The target is an archaeal flavodoxin-like domain-containing protein.

Target sequence: MKVLIVYYTKYGNTEKVANLIAEGITSVDEHEVTVKNVKKIQLKKEDSYDLLLIGSPNHFGRHVGSIKKFINKLPKSQLRVNAYAVFDTYITADFEKAVKKMEEQISEVLPELTKANPGLSIKVEGTGTSKGPIVKEDLPKCQKFGIKLVQG

Starting nanobody, numbered sequentially along the chain: EVQLVESGGGLVQPGGSLRLSCAASGFPFRFHIMSWVRQAPGKGLEWIGQINGGGDTYYNPSLKSLVTISRDNSKNTLYLQMNSLRAEDTATYYCATMRFPLVTGKPKYYWGQGTTVTVSS

Co-folded model of the target and the binder:
């Protein structure tokens, strides 16, 4: 299976989630995983993947603008995927809010694209900002999510 | 390797119902858009409809009231339910999927060998 993970991170926590998901994916067979910051992806040079993962920190109940722009560009891009899943990082009471917003946006711009799994929502320590670290209880969920995505 | 095997065809009376199956292997079935296509004797291919991995369906408008597409991702199986069958529904029925190559290139279409449905008294 060939997987692309695209994320934005401000304080490193969403990047850590992306890398732990990748570790989960690669732990259970010969899968190829590419992990890219959304600011470094070149959609004209991307090829095909079985699975696209998109990750964002929660910002005021939704995903960040750079991830919003990336999703809007997907229908016109040369990037081809069979399925997607999303993940977020959040503080306090914002569980799954950016996940739900990303899924809504993807359903609008790519209505036929398969959602491979419910999104992953990872709690981060902090007040007012998601500076971290990732809450200890949520760390194992990242690798487990990666395993589930390739095993079904 | 991608394999698609249709089954459930046969002889059925006009007005009858039939359920076709397509067993899939060699790819992550739960991720794929799966399609049904048919070919009546002496005619071209007719797209029936498709279903994504999450169960969302899209149909040929001329067939929408006659068919239902479903899937079971735990069994890697695609289904076509046909109701109120008529003689003009006599055809070979194929399941199909498309897979994108890892490198720049044309998408590849994969087809089964088909199953024949005959609607006759």
């Amino acid at each position: 299976m060939k997987v692309l993970i695209v994320y934005y991170t401000k304080y490193g926590n969403t990047e850590k989630v992306a890398n732990l998901i990748a570790e989960g994916i690669t732990s259970v067979d010969e899968h190829e995983v590419t992990v890219k910051n959304v600011k470094k992806i070149q959609l004209k040079k991307e090829d095909s993947y079985d699975l696209l993962l998109i990750g964002s920190p929660n910002h005021f109940g939704r995903h960040v603008g750079s991830i919003k722009k990336f999703i809007n560009k997907l229908p016109k891009s040369q990037l081809r995927v069979n399925a997607y899943a999303v993940f977020d990082t959040y503080i306090t009471a914002d569980f799954e809010k950016a996940v739900k917003k990303m899924e809504e946006q993807i359903s609008e711009v790519l209505p036929e694209l398969t959602k491979a799994n419910p999104g992953l929502s990872i709690k981060v320590e902090g007040t007012g900002t998601s500076k971290g670290p990732i809450v200890k209880e949520d760390l194992p969920k990242c690798q487990k999510f990666g395993i589930k995505l390739v095993q079904g | 390797e991608v394999q698609l095997v249709e089954s459930g065809g046969g002889l059925v009376q006009p007005g009858g119902s039939l359920r076709l199956s397509c067993a899939a292997s060699g790819f992550p079935f739960r991720f794929h858009i799966m399609s049904w296509v048919r070919q009546a004797p002496g005619k071209g291919l007719e797209w029936i409809g498709q279903i994504n991995g999450g169960g969302d369906t899209y149909y040929n408008p001329s067939l929408k009231s006659l068919v239902t597409i479903s899937r079971d991702n735990s069994k890697n199986t695609l289904y076509l339910q046909m109701n109120s069958l008529r003689a003009e529904d006599t055809a070979t029925y194929y399941c199909a999927t498309m897979r994108f190559p890892l490198v720049t290139g044309k998408p590849k279409y994969y087809w089964g060998q088909g199953t024949t449905v005959t609607v006759s008294s």

Nothing here has been measured: all structures and effects on binding are computed predictions.

## Trial 1: G53D

The binder's G53, in CDR2, hydrogen-bonds through its backbone to target T114. What happens to binding when the binder carries G53D?

Prediction: Binding probably stays level. D53 rests against target T114 without that bond, and contacts gained and lost elsewhere may balance out. The starting design stays.

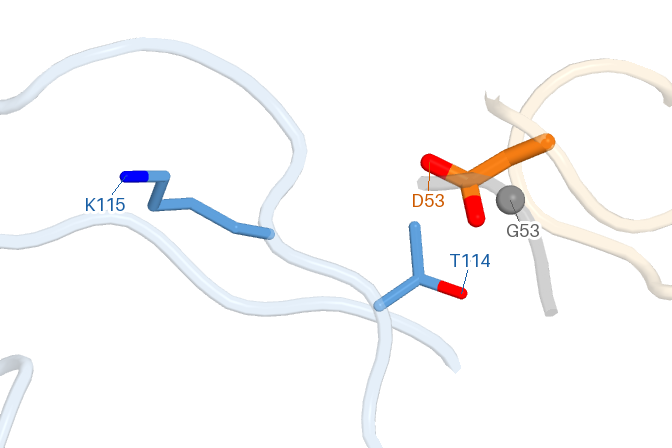
G53D, with the old side chain gray, the new one orange, and target T114 and K115 blue. These views use one predicted model apiece and draw its polar contacts as dashes; the text follows the consensus of the predictions, so the two can differ.

## Trial 2: F31Q+T104H

In CDR1, binder F31 nestles among target M1, D50, L51, A83 and A116, while T104 in CDR3 has no steady partner. Does F31Q+T104H improve recognition?

Prediction: No, recognition worsens sharply. No reliable bound arrangement emerges. Losing the ring from a largely nonpolar pocket is the likely cause, though the swaps are not separated.

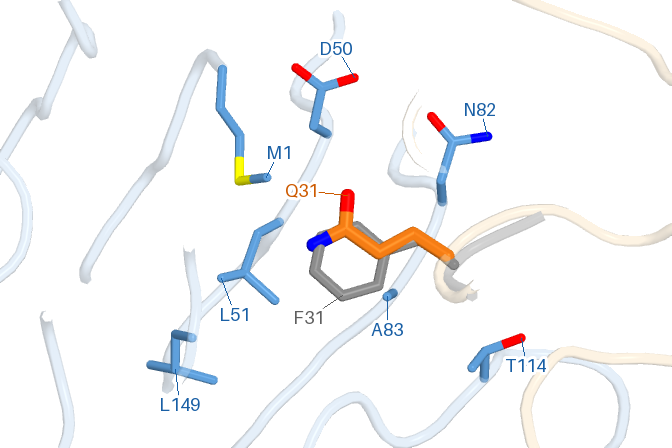
F31Q, overlaid on the earlier pose, near target M1, L51 and A83.

## Trial 3: N52S

Binder N52, in CDR2, hydrogen-bonds to the backbone of target E112. Is binding better after N52S, or not?

Prediction: Not better; about the same. Serine makes no steady contact, and binder Q50 and G53 lose their hydrogen bonds too, suggesting that these bonds are dispensable here. N52 is kept.

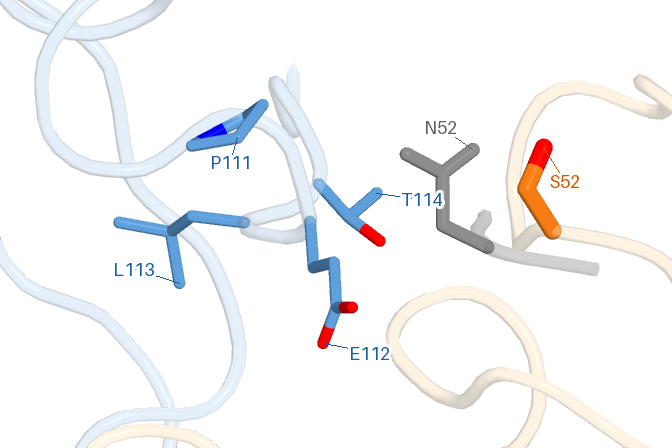
N52S beside target P111 through T114.

## Trial 4: R30W

Binder R30, in CDR1, hydrogen-bonds to the backbone of target L149 and touches target G152. How does binding respond to R30W?

Prediction: It probably deteriorates. The binder's placement becomes uncertain. Arginine plausibly suits the exposed carbonyls at the end of this target helix better than a rigid ring does.

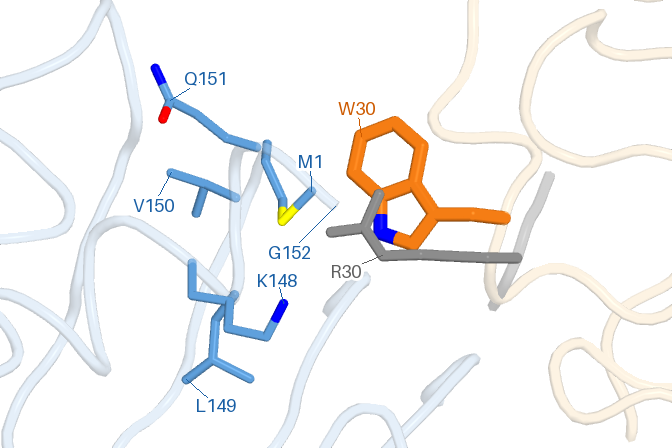
R30W near target L149 and G152.

## Trial 5: F31Q+M98Q

Binder F31 fills its pocket, while M98 in CDR3 only grazes target N82. Does F31Q+M98Q give better recognition?

Prediction: No, recognition is far poorer. The complex has no dependable geometry. Both pairs containing F31Q fare badly, which points toward that swap without isolating it.

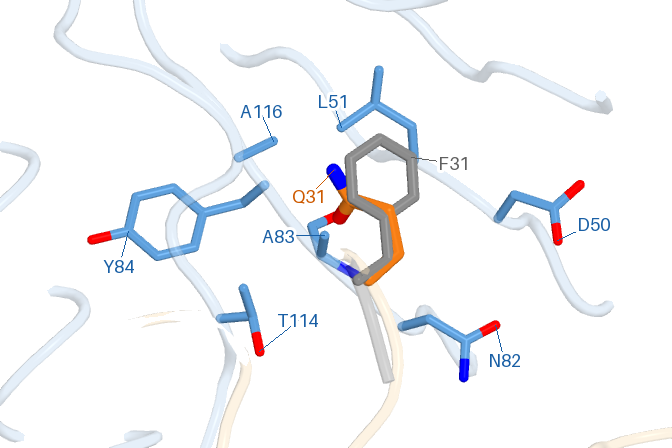
F31Q, overlaid on the earlier pose, near target L51, A83 and A116.

## Trial 6: R30E+G53D

Binder R30 and G53 bond to target L149 and T114, respectively. Is binding better after R30E+G53D?

Prediction: No, it's much worse. The new contacts cannot be assigned reliably. Since G53D alone is neutral, suspicion falls on glutamate, which cannot donate arginine's hydrogen bond and may be repelled by the helix end.

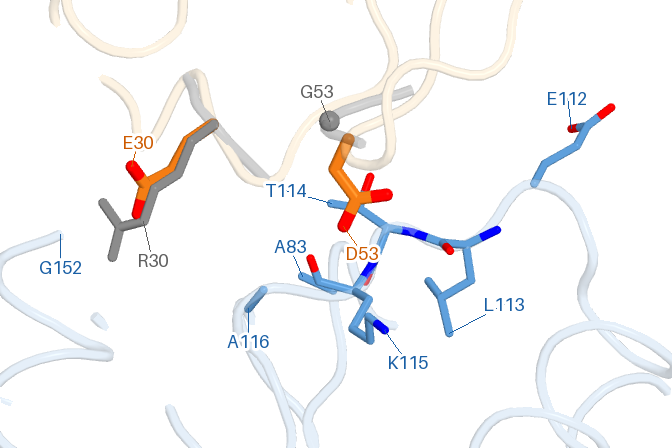
R30E+G53D, overlaid on the earlier pose, near target T114 and G152.

## Trial 7: R30Y

Binder R30 reaches target L149 and G152. What does R30Y do to binding?

Prediction: Binding probably weakens. As with tryptophan, the docking is uncertain, again suggesting that a ring is a poor substitute for a flexible, positive donor.

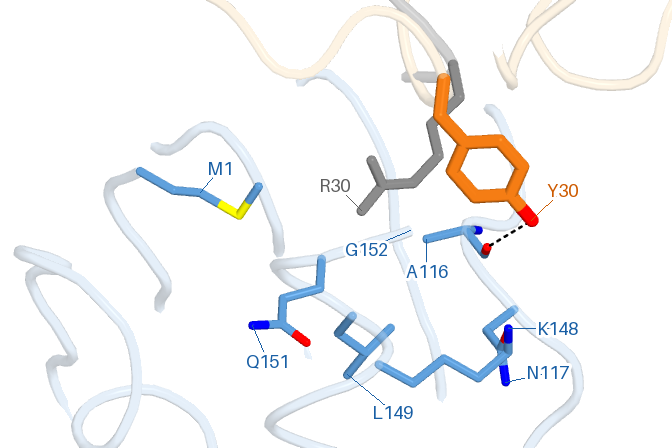
R30Y near target L149, Q151 and G152.

## Trial 8: P28I

Binder P28, in CDR1, leans on target M1. Does P28I improve recognition?

Prediction: Yes, recognition improves. I28 touches both M1 and D50 on the target. In CDR3, F100 gains a backbone bond to target N82 and L102 meets target V81, although R99 loses its salt bridge to target D50. The added contacts probably outweigh that loss. P28I is carried forward.

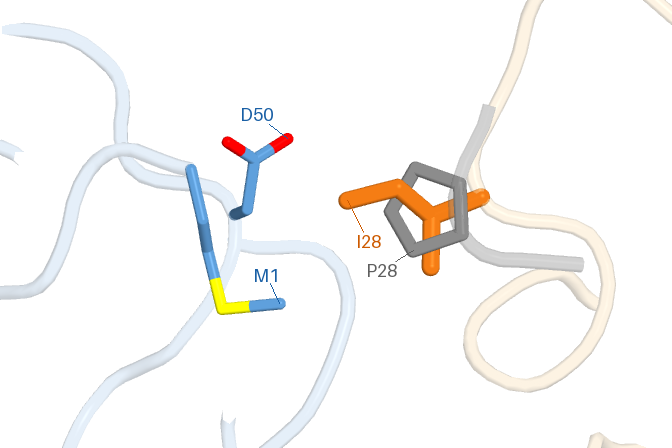
P28I beside target M1 and D50.

## Trial 9: F31L+F100R

Binder F31 occupies its pocket, and binder F100 lies against target S48, R80, V81 and N82. Is binding better with F31L+F100R, or not?

Prediction: Not better; far worse. No convincing bound position appears. Removing two well-packed rings probably costs too much contact, but this pair alone cannot divide the blame.

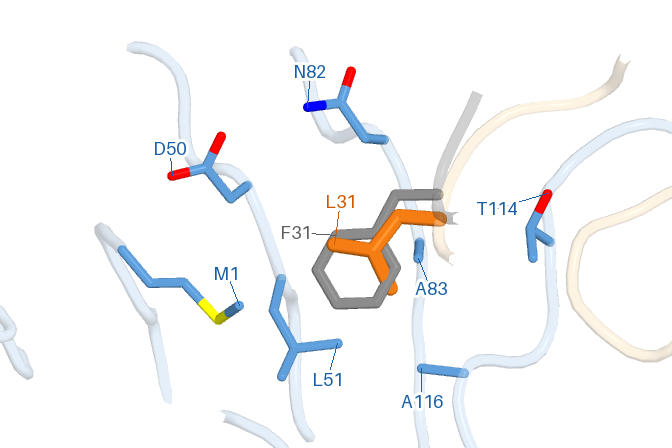
F31L near target M1, L51 and A83.

## Trial 10: G54Y

Binder G54, in CDR2, just brushes target T114. What happens to binding with G54Y?

Prediction: It probably deteriorates greatly. Y54 meets target K115 and binder H32 bonds to target N82, but binder Q50, G53 and L102 each lose a contact. The loop may need glycine's small size or flexibility.

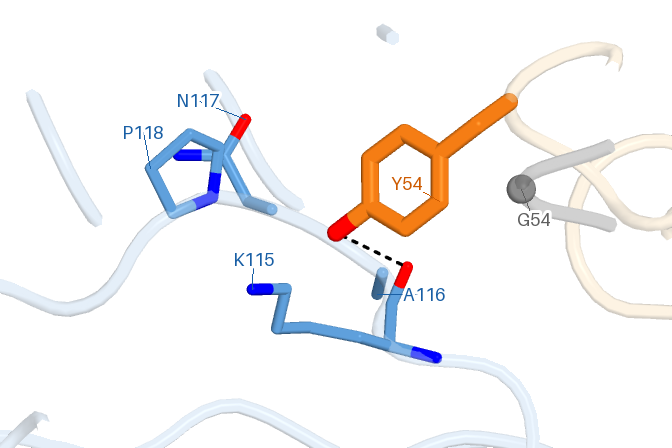
G54Y beside target K115 through P118.

## Trial 11: F100R

Binder F100 covers target S48 and R80 through N82. Does F100R alone improve recognition?

Prediction: No, recognition worsens. R100 forms a salt bridge with target E112 instead, which apparently cannot replace the ring's packing. The steeper drop in trial 9 suggests that F31L does harm of its own.

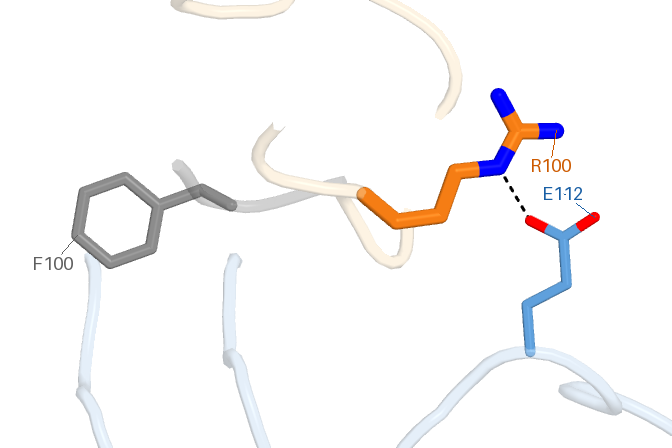
F100R and target E112, with the old binder overlaid on the new pose.

## Trial 12: R99E+L102F

Binder R99 now only skims target N82, while binder L102 contacts target V81, L110 and L113. Is binding better after R99E+L102F?

Prediction: Better, yes. F102 sits against target L110, E112 and L113, E99 remains at the margin, and binder R30 adds a bond to the backbone of target V150. The larger nonpolar surface may help, though so may the charge reversal. Both swaps join P28I in the best design so far.

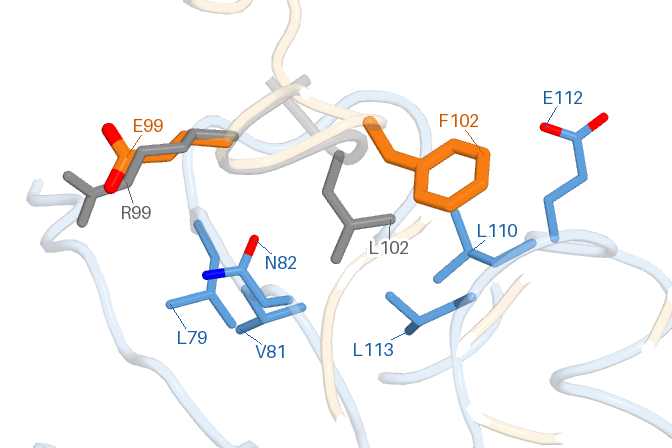
R99E+L102F near target N82, L110, E112 and L113.

## Trial 13: R30W

Binder R30 now bonds to the backbones of target L149 and V150. What does R30W do to binding in this setting?

Prediction: Binding probably falls steeply. W30 still touches target G152 but makes neither bond, so hydrogen bonding seems to be this position's main job.

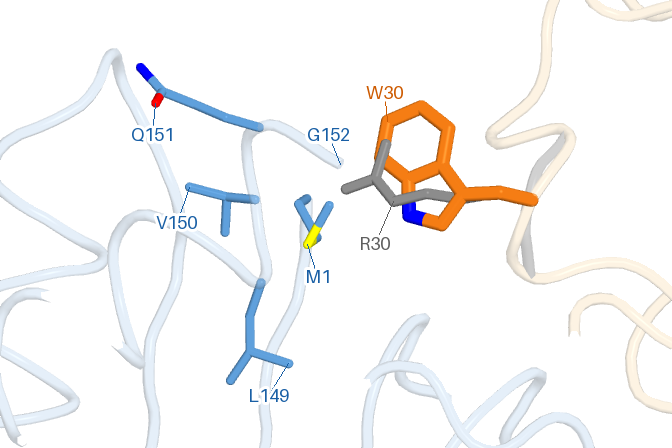
R30W beside target L149 through G152.

## Trial 14: G53T

Binder G53 still has its backbone bond to target T114. Does G53T bring improved recognition?

Prediction: No, recognition suffers badly. T53 touches target T114 without the bond, while binder R30, F31 and I33 each lose a contact. Aspartate is tolerated in the starting design, so threonine's branching near the backbone, or the changed background, may be responsible.

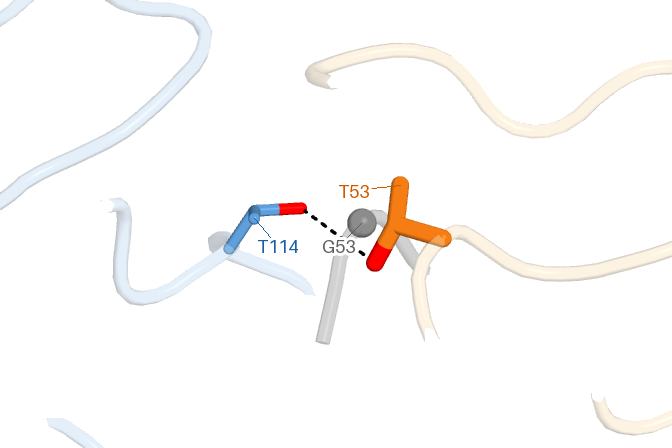
G53T beside target T114.

## Trial 15: P101Y

Binder P101, in CDR3, makes only glancing contact with target V81 and N82. Is binding better after P101Y, or not?

Prediction: Better, by a wide margin. Y101 forms a backbone-to-backbone hydrogen bond with target V81, lies against target L110, P111 and L113, and bonds to the backbone of P111. Binder F102 trades target L110 and L113 for R80. Tyrosine offers a backbone NH, an aromatic ring and a hydroxyl, all absent from proline, which likely explains the gain. P101Y is carried forward.

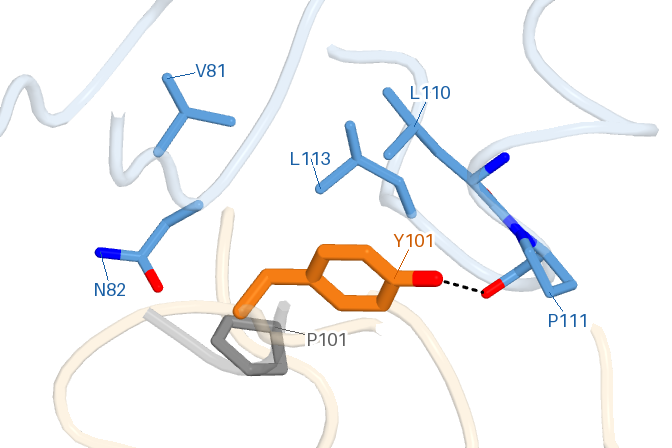
P101Y among target V81, L110, P111 and L113.

## Trial 16: H32Y+Y101E

Binder H32, in CDR1, touches and hydrogen-bonds to target N82, while binder Y101 bridges two target loops. How does binding change with H32Y+Y101E?

Prediction: It probably deteriorates severely. The binder shifts, Y32 keeps only the packing, and E101 forms a salt bridge with target R80. Leaving the nonpolar patch is a plausible cause, although H32Y may contribute.

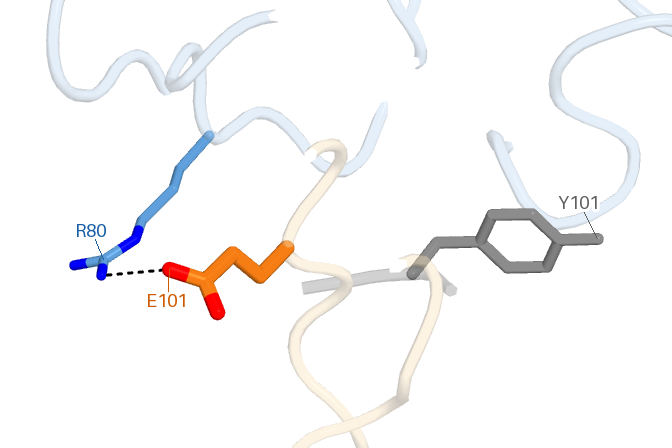
Y101E and target R80, with the old binder overlaid on the new pose.

## Trial 17: H32R

Binder H32 has target N82 as its partner. Does H32R improve recognition?

Prediction: No; recognition is essentially unaffected. R32 touches target N82 without the hydrogen bond, hinting that the bond matters little. H32 stays.

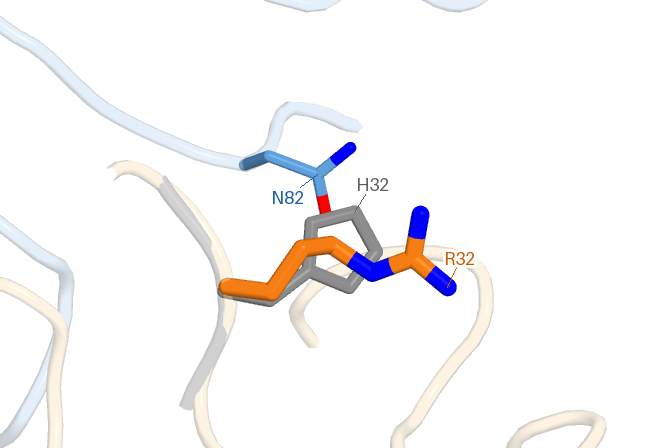
H32R beside target N82.

## Trial 18: N52K

Binder N52 still bonds to the backbone of target E112. Is binding better after N52K?

Prediction: No, it's far worse. K52 bonds to the backbone of target P111 instead, binder F31 loses touch with target N82, and binder Q50 and G53 lose their bonds. N52S sheds those bonds harmlessly, so they don't explain the drop; lysine's length or charge might.

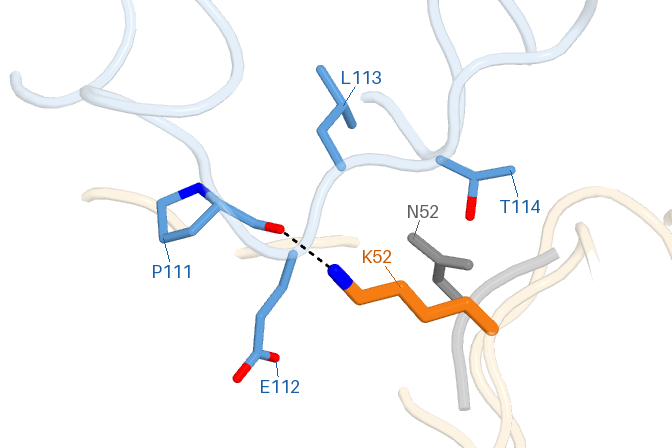
N52K beside target P111 through T114.

## What the target wants

The best design overall carries P28I+R99E+P101Y+L102F and is predicted to bind far better than the start.

Final sequence: EVQLVESGGGLVQPGGSLRLSCAASGFIFRFHIMSWVRQAPGKGLEWIGQINGGGDTYYNPSLKSLVTISRDNSKNTLYLQMNSLRAEDTATYYCATMEFYFVTGKPKYYWGQGTTVTVSS

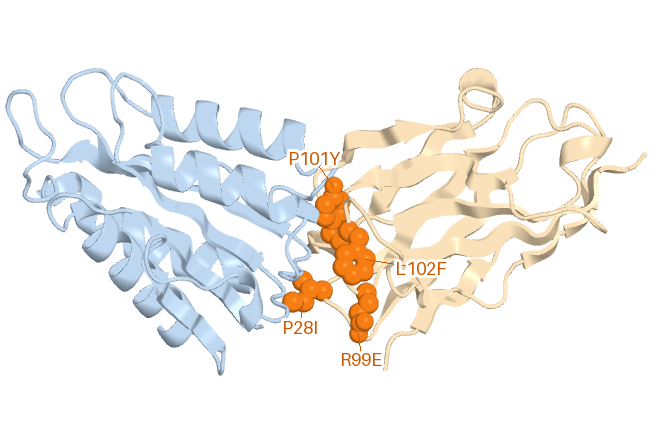
The final complex, with the target pale blue, the binder pale orange and side chains that differ from the start as orange spheres.

The predictions favor nonpolar packing combined with hydrogen bonds to the target's backbone. In CDR1, that means isoleucine at 28 against target M1 and D50, arginine at 30 for the helix end, and phenylalanine at 31 in the pocket around target L51 and A83. In CDR3, they favor phenylalanine at 100 and especially tyrosine at 101, linking target V81 to the patch at L110, P111 and L113. Binder E99 and F102 are supported only as a pair.

The same predictions argue against rings at binder position 30, and against lysine at 52, threonine at 53 or tyrosine at 54, where the compact original residues serve well. They also discourage trading a well-packed CDR3 ring for a charged side chain, even one that finds a salt bridge.